Student: The target is a putative pterin-4-alpha-carbinolamine dehydratase from Flavobacteriia: MEKLTEVQIAEKLKALPHWTFADGYLVSTFQFNDFKECFSAMSRIAFECESHGHHPDWSNRYNRLLIKLITHDAKGVTQKDFDLAGSIEECMISKG

The starting antibody Fv, numbered sequentially along each chain, is: VH: QVQLVQSGAEVKKPGSSVKVSCKASGYIDPDSDVHWVRQAPGQGLEWMGVILLEFGFTDYNQRFKGRVTITADESTSTAYMELSSLRSEDTAVYYCARYGNEGRAVAYWGQGTLVTVSS VL: DIVMTQTPLSLSVTPGQPASISCRSSRSLPENPGIWGLHWYLQKPGQSPQLLIYKASNRHIGVPDRFSGSGSGTDFTLKISRVEAEDVGVYYCSQLLSTPMTFGQGTKLEIK

Predicted complex (target, then binder):
Amino acid sequence: MEKLTEVQIAEKLKALPHWTFADGYLVSTFQFNDFKECFSAMSRIAFECESHGHHPDWSNRYNRLLIKLITHDAKGVTQKDFDLAGSIEECMISKG
Amino acid sequence: QVQLVQSGAEVKKPGSSVKVSCKASGYIDPDSDVHWVRQAPGQGLEWMGVILLEFGFTDYNQRFKGRVTITADESTSTAYMELSSLRSEDTAVYYCARYGNEGRAVAYWGQGTLVTVSS
Amino acid sequence: DIVMTQTPLSLSVTPGQPASISCRSSRSLPENPGIWGLHWYLQKPGQSPQLLIYKASNRHIGVPDRFSGSGSGTDFTLKISRVEAEDVGVYYCSQLLSTPMTFGQGTKLEIK
Repeated sequence: MEKLTEVQIAEKLKALPHWTFADGYLVSTFQFNDFKECFSAMSRIAFECESHGHHPDWSNRYNRLLIKLITHDAKGVTQKDFDLAGSIEECMISKG
Repeated sequence: QVQLVQSGAEVKKPGSSVKVSCKASGYIDPDSDVHWVRQAPGQGLEWMGVILLEFGFTDYNQRFKGRVTITADESTSTAYMELSSLRSEDTAVYYCARYGNEGRAVAYWGQGTLVTVSS
Repeated sequence: DIVMTQTPLSLSVTPGQPASISCRSSRSLPENPGIWGLHWYLQKPGQSPQLLIYKASNRHIGVPDRFSGSGSGTDFTLKISRVEAEDVGVYYCSQLLSTPMTFGQGTKLEIK
């Protein structure tokens, strides 16, 4: 599990258009219709986090969700962060 | 009407810093993100960065390489952009911009602040 | 960075005639509800940019219905069914799918 270079991150971000690399993290924000939909999405994401054995640094305010991904042991972004980001995106598509 | 009112024009020497303010008047979502965009004379629009007020999180265009600092004072509904180590190519009109009620479309723009950098 | 490419960069239109501006993004812009899309701005001479169209096809409040937007994926179009004198200025497309927010080069509309 190795820290990715910024060139590698930029290349992998081509597949994740809602995500950016900022301040050492993969970062995305989401906005929902209300708190219930936001919390439901967070609950679905939590199950994916347990499946991956990997967890975000995230914040929620009412219907907004900020998600930051990093691999602390690697002191940077790794493939684990990209794998989880992909699963999070799938949770957003299926919220209906 | 919602207005974003920016501080006045400034003339600066190379190597100095400038801090532009942006104050909301009228109703605007107090948690909406604040973007900063500049426009050099005769040129297009260039995004500088954003502050996510709800989260206290900032994201900057890498082109500026740490020369930009965006802050906000929520008690006064005022955002600030500071650009340091000014160069002549930083001569531009600087805009603040915020979301309207139409999702994440940036709808409200300040009047612009001309910053002129000359020796 | 997502590159936004506008064509044409300049156009001159007889009043009352239609105009069309194309914008192409270097990557697909998703259409998911409540998330990002392609936006169009007009910067009239001496003014700040003003929002015309958000999420590819939705007119901002107060924008005349002669303005319409269309497109999806990587290809988007702004149309003006009948150009009027107050439509002069520079038109920009933009995206905020990911940072940095990026703009097309601009299309200068003039009346001939």

Tutor: Every effect described here rests on a prediction model's assessment of the interface, so structures and outcomes alike are computed, not measured.

Student: What does the first step, heavy F55I/light R27S, do?

Tutor: It is predicted to impair binding. Heavy Phe55 lies against the target's Ser59, Arg61, Arg64 and Leu66, and light Arg27 against its Pro17. The edited antibody cannot be placed reliably, and neither edit can be blamed alone. The start remains the parent sequence, the one to build on.

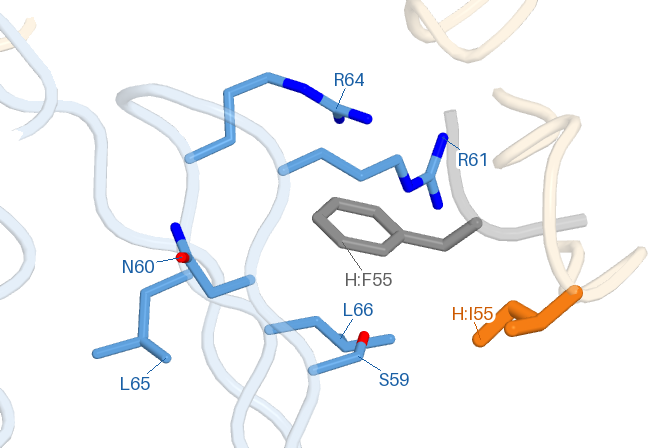
Heavy F55I beside target Ser59, Arg61, Arg64 and Leu66, with the old side chain gray, the new one orange and target residues blue. Dashes in these pictures mark polar contacts in a single prediction; the text goes by what most predictions agree on, which may be fewer bonds.

Student: And heavy R104E/light N32V?

Tutor: That comes out ahead in the prediction, and both edits are kept. Heavy Arg104 sits near the target's Arg64, so glutamate may relieve repulsion, though it makes no lasting contact itself. Light Val32 rests against target His18, whereas the asparagine has no stable partner. Either change could be responsible.

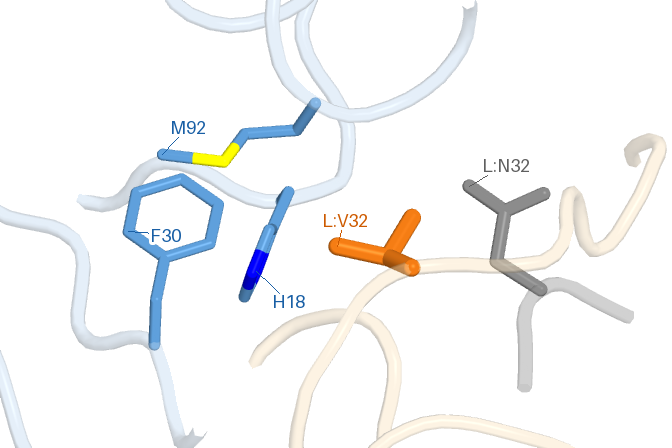
Light N32V with target His18, Phe30 and Met92.

Student: What about light P33Y/L97H?

Tutor: Predicted affinity is lower, so the pair is dropped. Light Tyr33 keeps proline's contacts with target Phe32 and Met92 and adds Lys95. Light His97 keeps leucine's contacts with target Pro17 and His18, adding a backbone hydrogen bond to the latter. However, heavy Glu54 loses its backbone hydrogen bond to target Arg61, which may outweigh those gains.

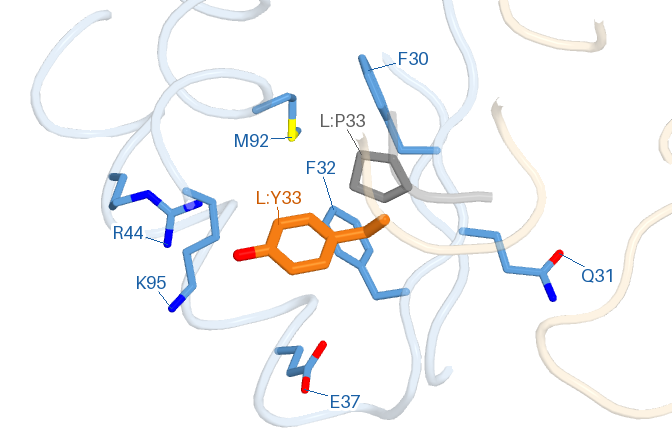
Light P33Y with target Phe32, Met92 and Lys95.

Student: How does heavy E54D/light W36H fare?

Tutor: Predicted affinity is about the same, and the parent sequence stays. Heavy Asp54 preserves glutamate's salt bridge to target Arg64 and backbone hydrogen bond to Arg61. Light His36 gives up tryptophan's hydrogen bond to target His18 and its packing against His18 and Thr29, apparently at little cost.

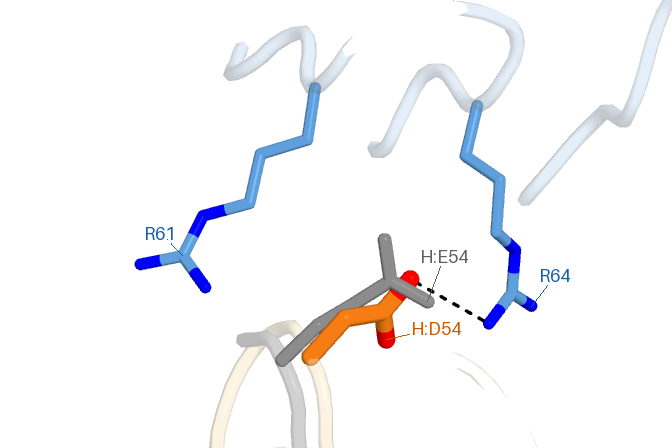
Heavy E54D with target Arg61 and Arg64.

Student: What happens with heavy Y99K?

Tutor: It is expected to help, and joins the parent sequence. In CDR-H3, tyrosine only grazes the target's Gln31, while the flexible lysine forms a hydrogen bond with it, a plausible source of the gain.

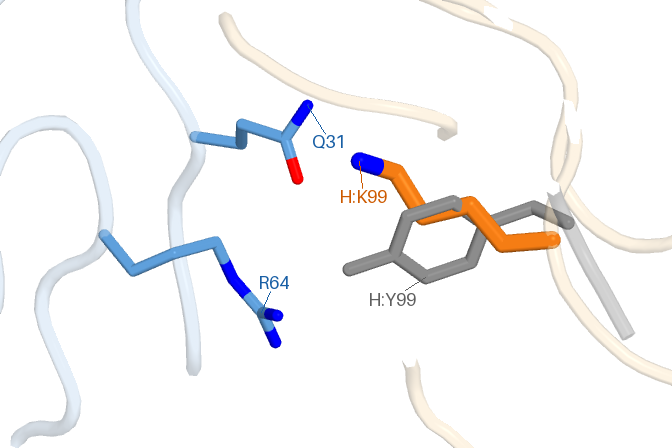
Heavy Y99K with target Gln31 and Arg64.

Student: And heavy F55V/light V32N?

Tutor: This comes out far behind in the prediction and is discarded. There is no trustworthy placement from which to read new contacts. In the parent sequence, light Val32 only brushes target His18, while heavy Phe55 covers the target's Ser59, Arg61, Arg64, Leu65 and Leu66. Losing the ring is the likelier cause, though neither step that removes it does so alone.

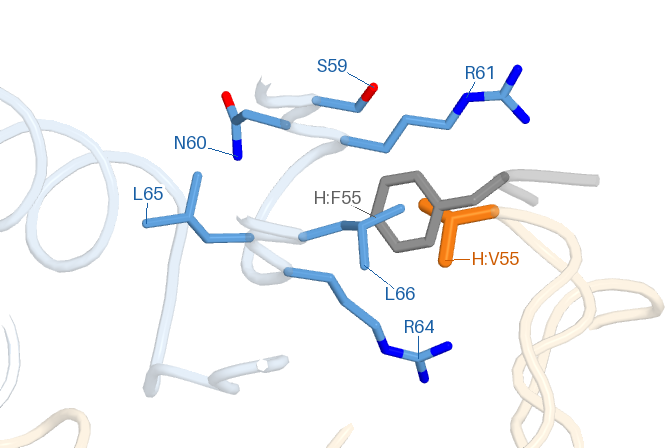
Heavy F55V with target Ser59, Arg61, Arg64 and Leu66.

Student: What does heavy F57V do?

Tutor: It is expected to reduce affinity sharply, so phenylalanine stays. This CDR-H2 ring lies on the target's Ala22 and Val27, nonpolar strand residues. Valine seems too short to cover them and only skims target Leu66. Light Arg27 and Pro33 also lose their respective contacts with target Lys14 and Phe32.

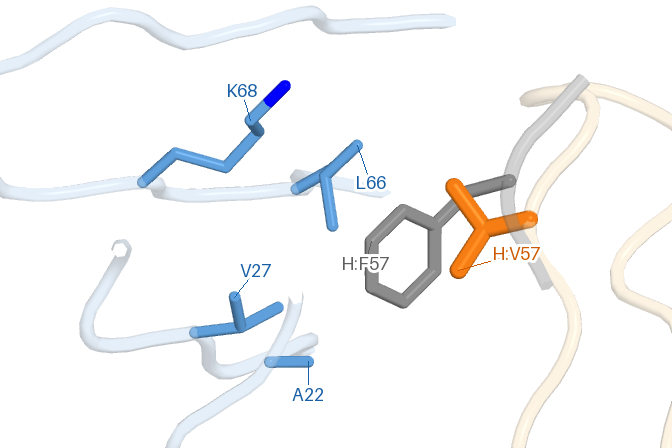
Heavy F57V with target Ala22, Val27 and Leu66.

Student: How about light P33L?

Tutor: It is expected to hurt and is left out. Proline in CDR-L1 touches the target's Phe32 and Met92, while leucine keeps only Phe32. Since the pair containing tyrosine here also falls behind, proline may supply a loop shape that larger side chains cannot.

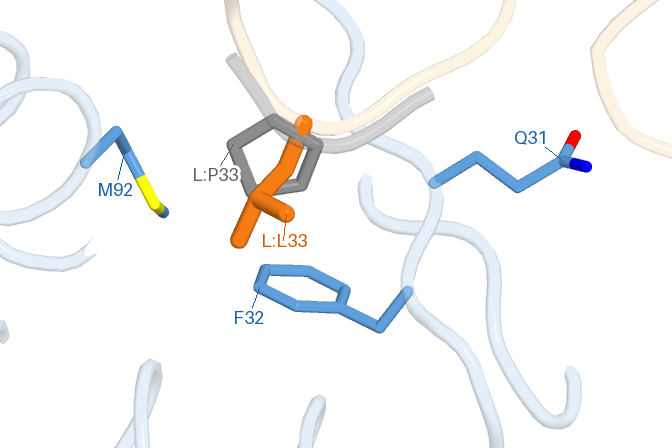
Light P33L with target Gln31, Phe32 and Met92.

Student: And heavy E54D by itself?

Tutor: It comes out about level in the prediction, so glutamate stays. Aspartate loses some packing against target Arg61 but retains the backbone hydrogen bond and the salt bridge to target Arg64. Either length of acid seems to serve.

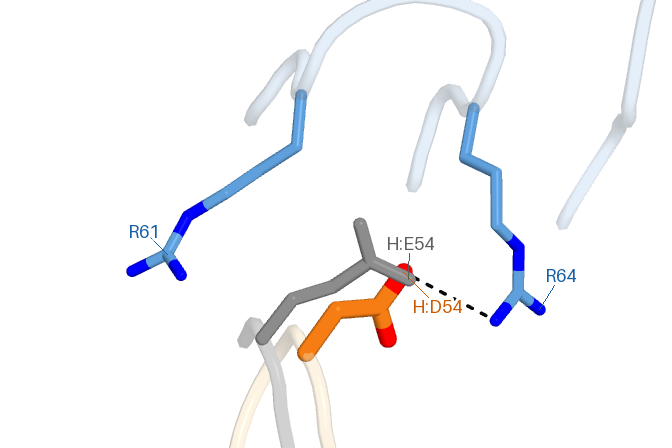
Heavy E54D beside target Arg61 and Arg64.

Student: What follows from light P100T?

Tutor: It is predicted to improve binding and is carried forward. Proline in CDR-L3 has no stable contact, and threonine only just reaches target Thr20. Elsewhere, light Ser98 gains a hydrogen bond to the backbone of target Thr29, light Val32 meets target Met92, and heavy Phe57 meets target Leu66. The benefit may be indirect, with a freer loop letting the antibody settle.

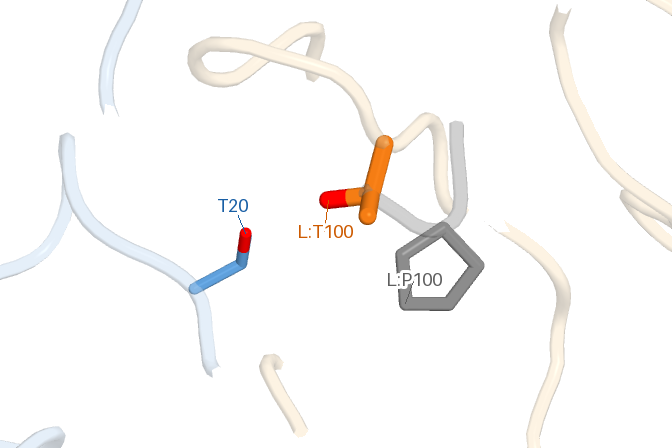
Light P100T with target Thr20.

Student: What about light L97Y?

Tutor: Predicted affinity hardly moves, and leucine stays. Leucine rests on target Pro17, while tyrosine only brushes Pro17 and His18. New CDR-L1 contacts with target Pro17 and Gln31 may offset losses that include light Ser98's hydrogen bond.

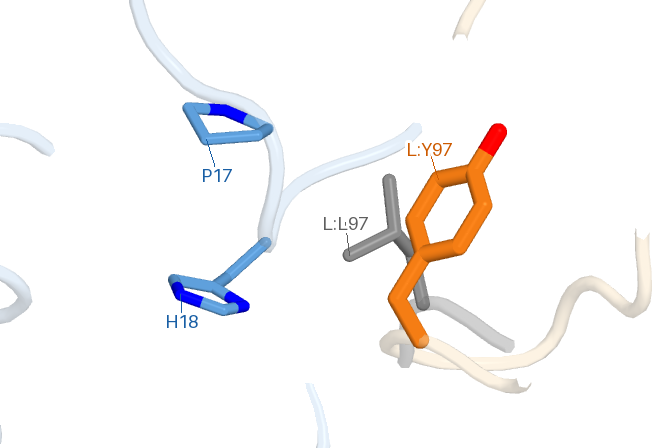
Light L97Y with target Pro17 and His18.

Student: How does heavy F57L/light T99K turn out?

Tutor: Predicted affinity is much lower, and neither edit is kept. Light Lys99 hydrogen-bonds to target Thr20 and the Val27 backbone, where threonine makes only glancing contacts. But heavy Leu57 merely grazes target Val27 and Leu66, whereas phenylalanine covers both, plus Ala22 and Lys68. That loss probably dominates, though lysine's own effect is unknown.

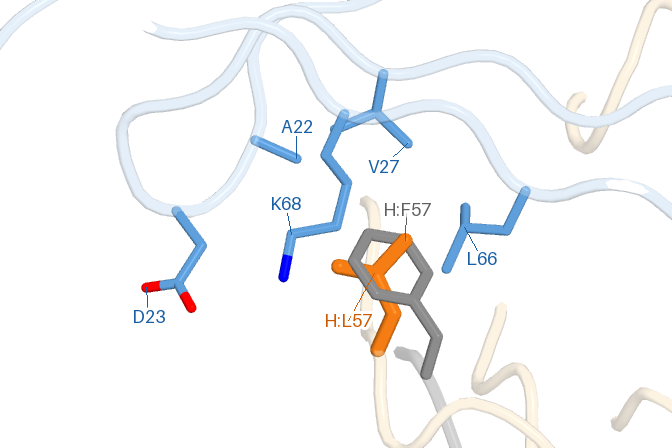
Heavy F57L with target Ala22, Val27, Leu66 and Lys68.

Student: And heavy F57A?

Tutor: It is predicted to impair binding and is set aside. Of the ring's contacts, alanine retains only a faint touch on target Leu66. Light Trp36 gains a hydrogen bond to target His18, but light Val32 loses target Ile93.

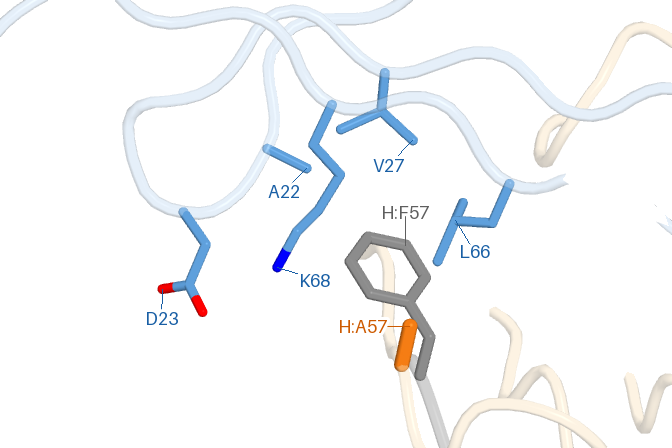
Heavy F57A with target Ala22, Val27, Leu66 and Lys68.

Student: What does light R27I do?

Tutor: It is expected to make little difference, so arginine stays. Arginine hydrogen-bonds to the backbone of target Leu13 and leans on Lys14. Isoleucine sits on target Pro17 instead, and heavy Glu102 gains a hydrogen bond to target Asn63. The trade appears roughly even.

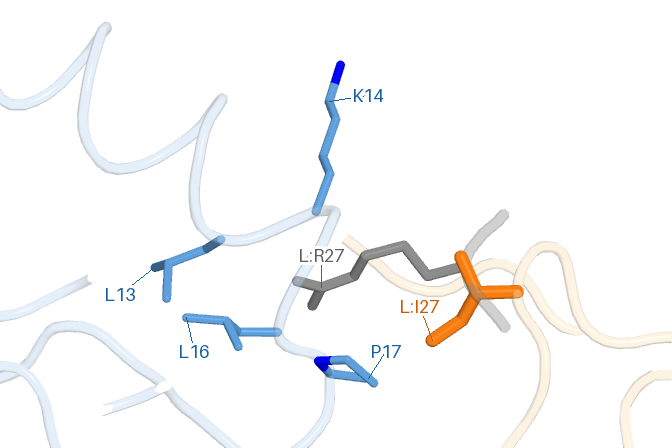
Light R27I with target Leu13, Lys14 and Pro17.

Student: How about heavy F57G?

Tutor: It is expected to hurt greatly and is dropped. Without a side chain, glycine holds none of the ring's contacts, and heavy Glu54 loses its packing against target Arg64. A new salt bridge between heavy Lys65 and target Glu6 evidently does not compensate.

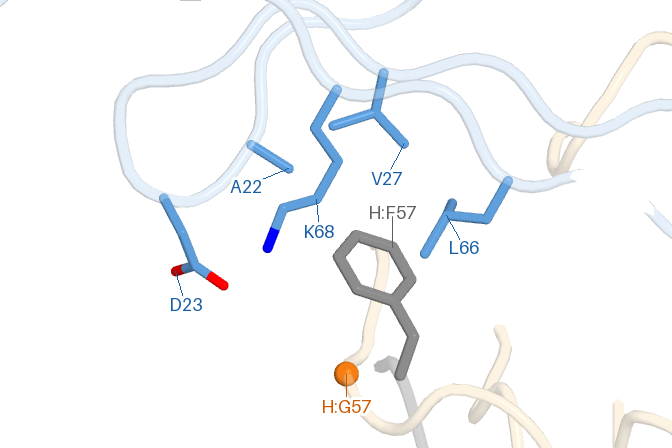
Heavy F57G with target Ala22, Val27, Leu66 and Lys68.

Student: And light L29P/I35T?

Tutor: The pair is expected to enhance affinity and is kept. Neither original residue has a lasting contact, nor does light Pro29, and light Thr35 only skims target His18. Light Ile2 and Arg27 now reach target Pro17, and light Pro30 reaches target Glu89, while light Trp36 loses its packing on target His18. CDR-L1 may be reshaped, but neither edit can be credited alone.

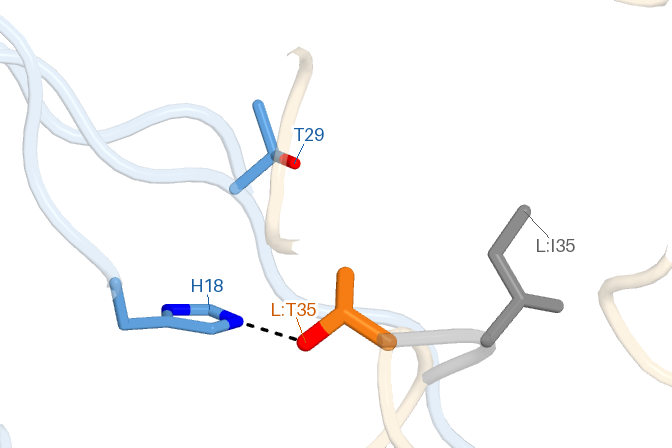
Light I35T with target His18 and Thr29.

Student: Which design is best overall?

Tutor: The one carrying heavy Y99K/R104E and light L29P/N32V/I35T/P100T. It comes out far ahead of the start in the prediction, with a confidently modelled interface: VH: QVQLVQSGAEVKKPGSSVKVSCKASGYIDPDSDVHWVRQAPGQGLEWMGVILLEFGFTDYNQRFKGRVTITADESTSTAYMELSSLRSEDTAVYYCARKGNEGEAVAYWGQGTLVTVSS VL: DIVMTQTPLSLSVTPGQPASISCRSSRSPPEVPGTWGLHWYLQKPGQSPQLLIYKASNRHIGVPDRFSGSGSGTDFTLKISRVEAEDVGVYYCSQLLSTTMTFGQGTKLEIK

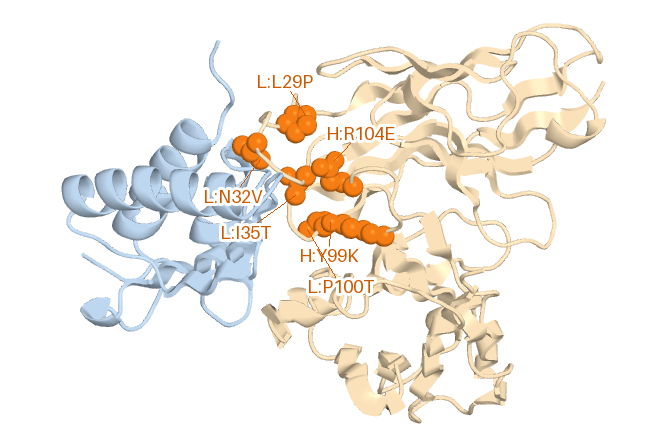
The whole final complex, with the target pale blue, the binder pale orange and side chains that differ from the start as orange spheres.

Student: So what does this target want from a binder?

Tutor: The predictions favor aromatic rings in CDR-H2 against the target's strands. The clearest case is heavy Phe57, on target Val27 and Leu66. Heavy Phe55, spanning target Ser59, Arg61, Arg64 and Leu66, is supported only by paired edits.

They also favor acids around target Arg64: heavy Asp33, and glutamate or aspartate at heavy position 54. Positive charge nearby is not always ruled out, since heavy Lys99 ends up close to that arginine, without its earlier hydrogen bond to target Gln31.

On the light chain, they favor Pro33 against target Phe32 and Met92, and threonine over proline at position 100, with light Ser98 bonding to target Thr29. Nonpolar light Val32 seems to suit the target's His18, Phe30, Met92 and Ile93, though its effect is never isolated.

They argue against swapping either heavy-chain ring for a smaller, nonaromatic residue, replacing light Pro33 with something bulkier, or gaining a hydrogen bond at the expense of the CDR-H2 contacts.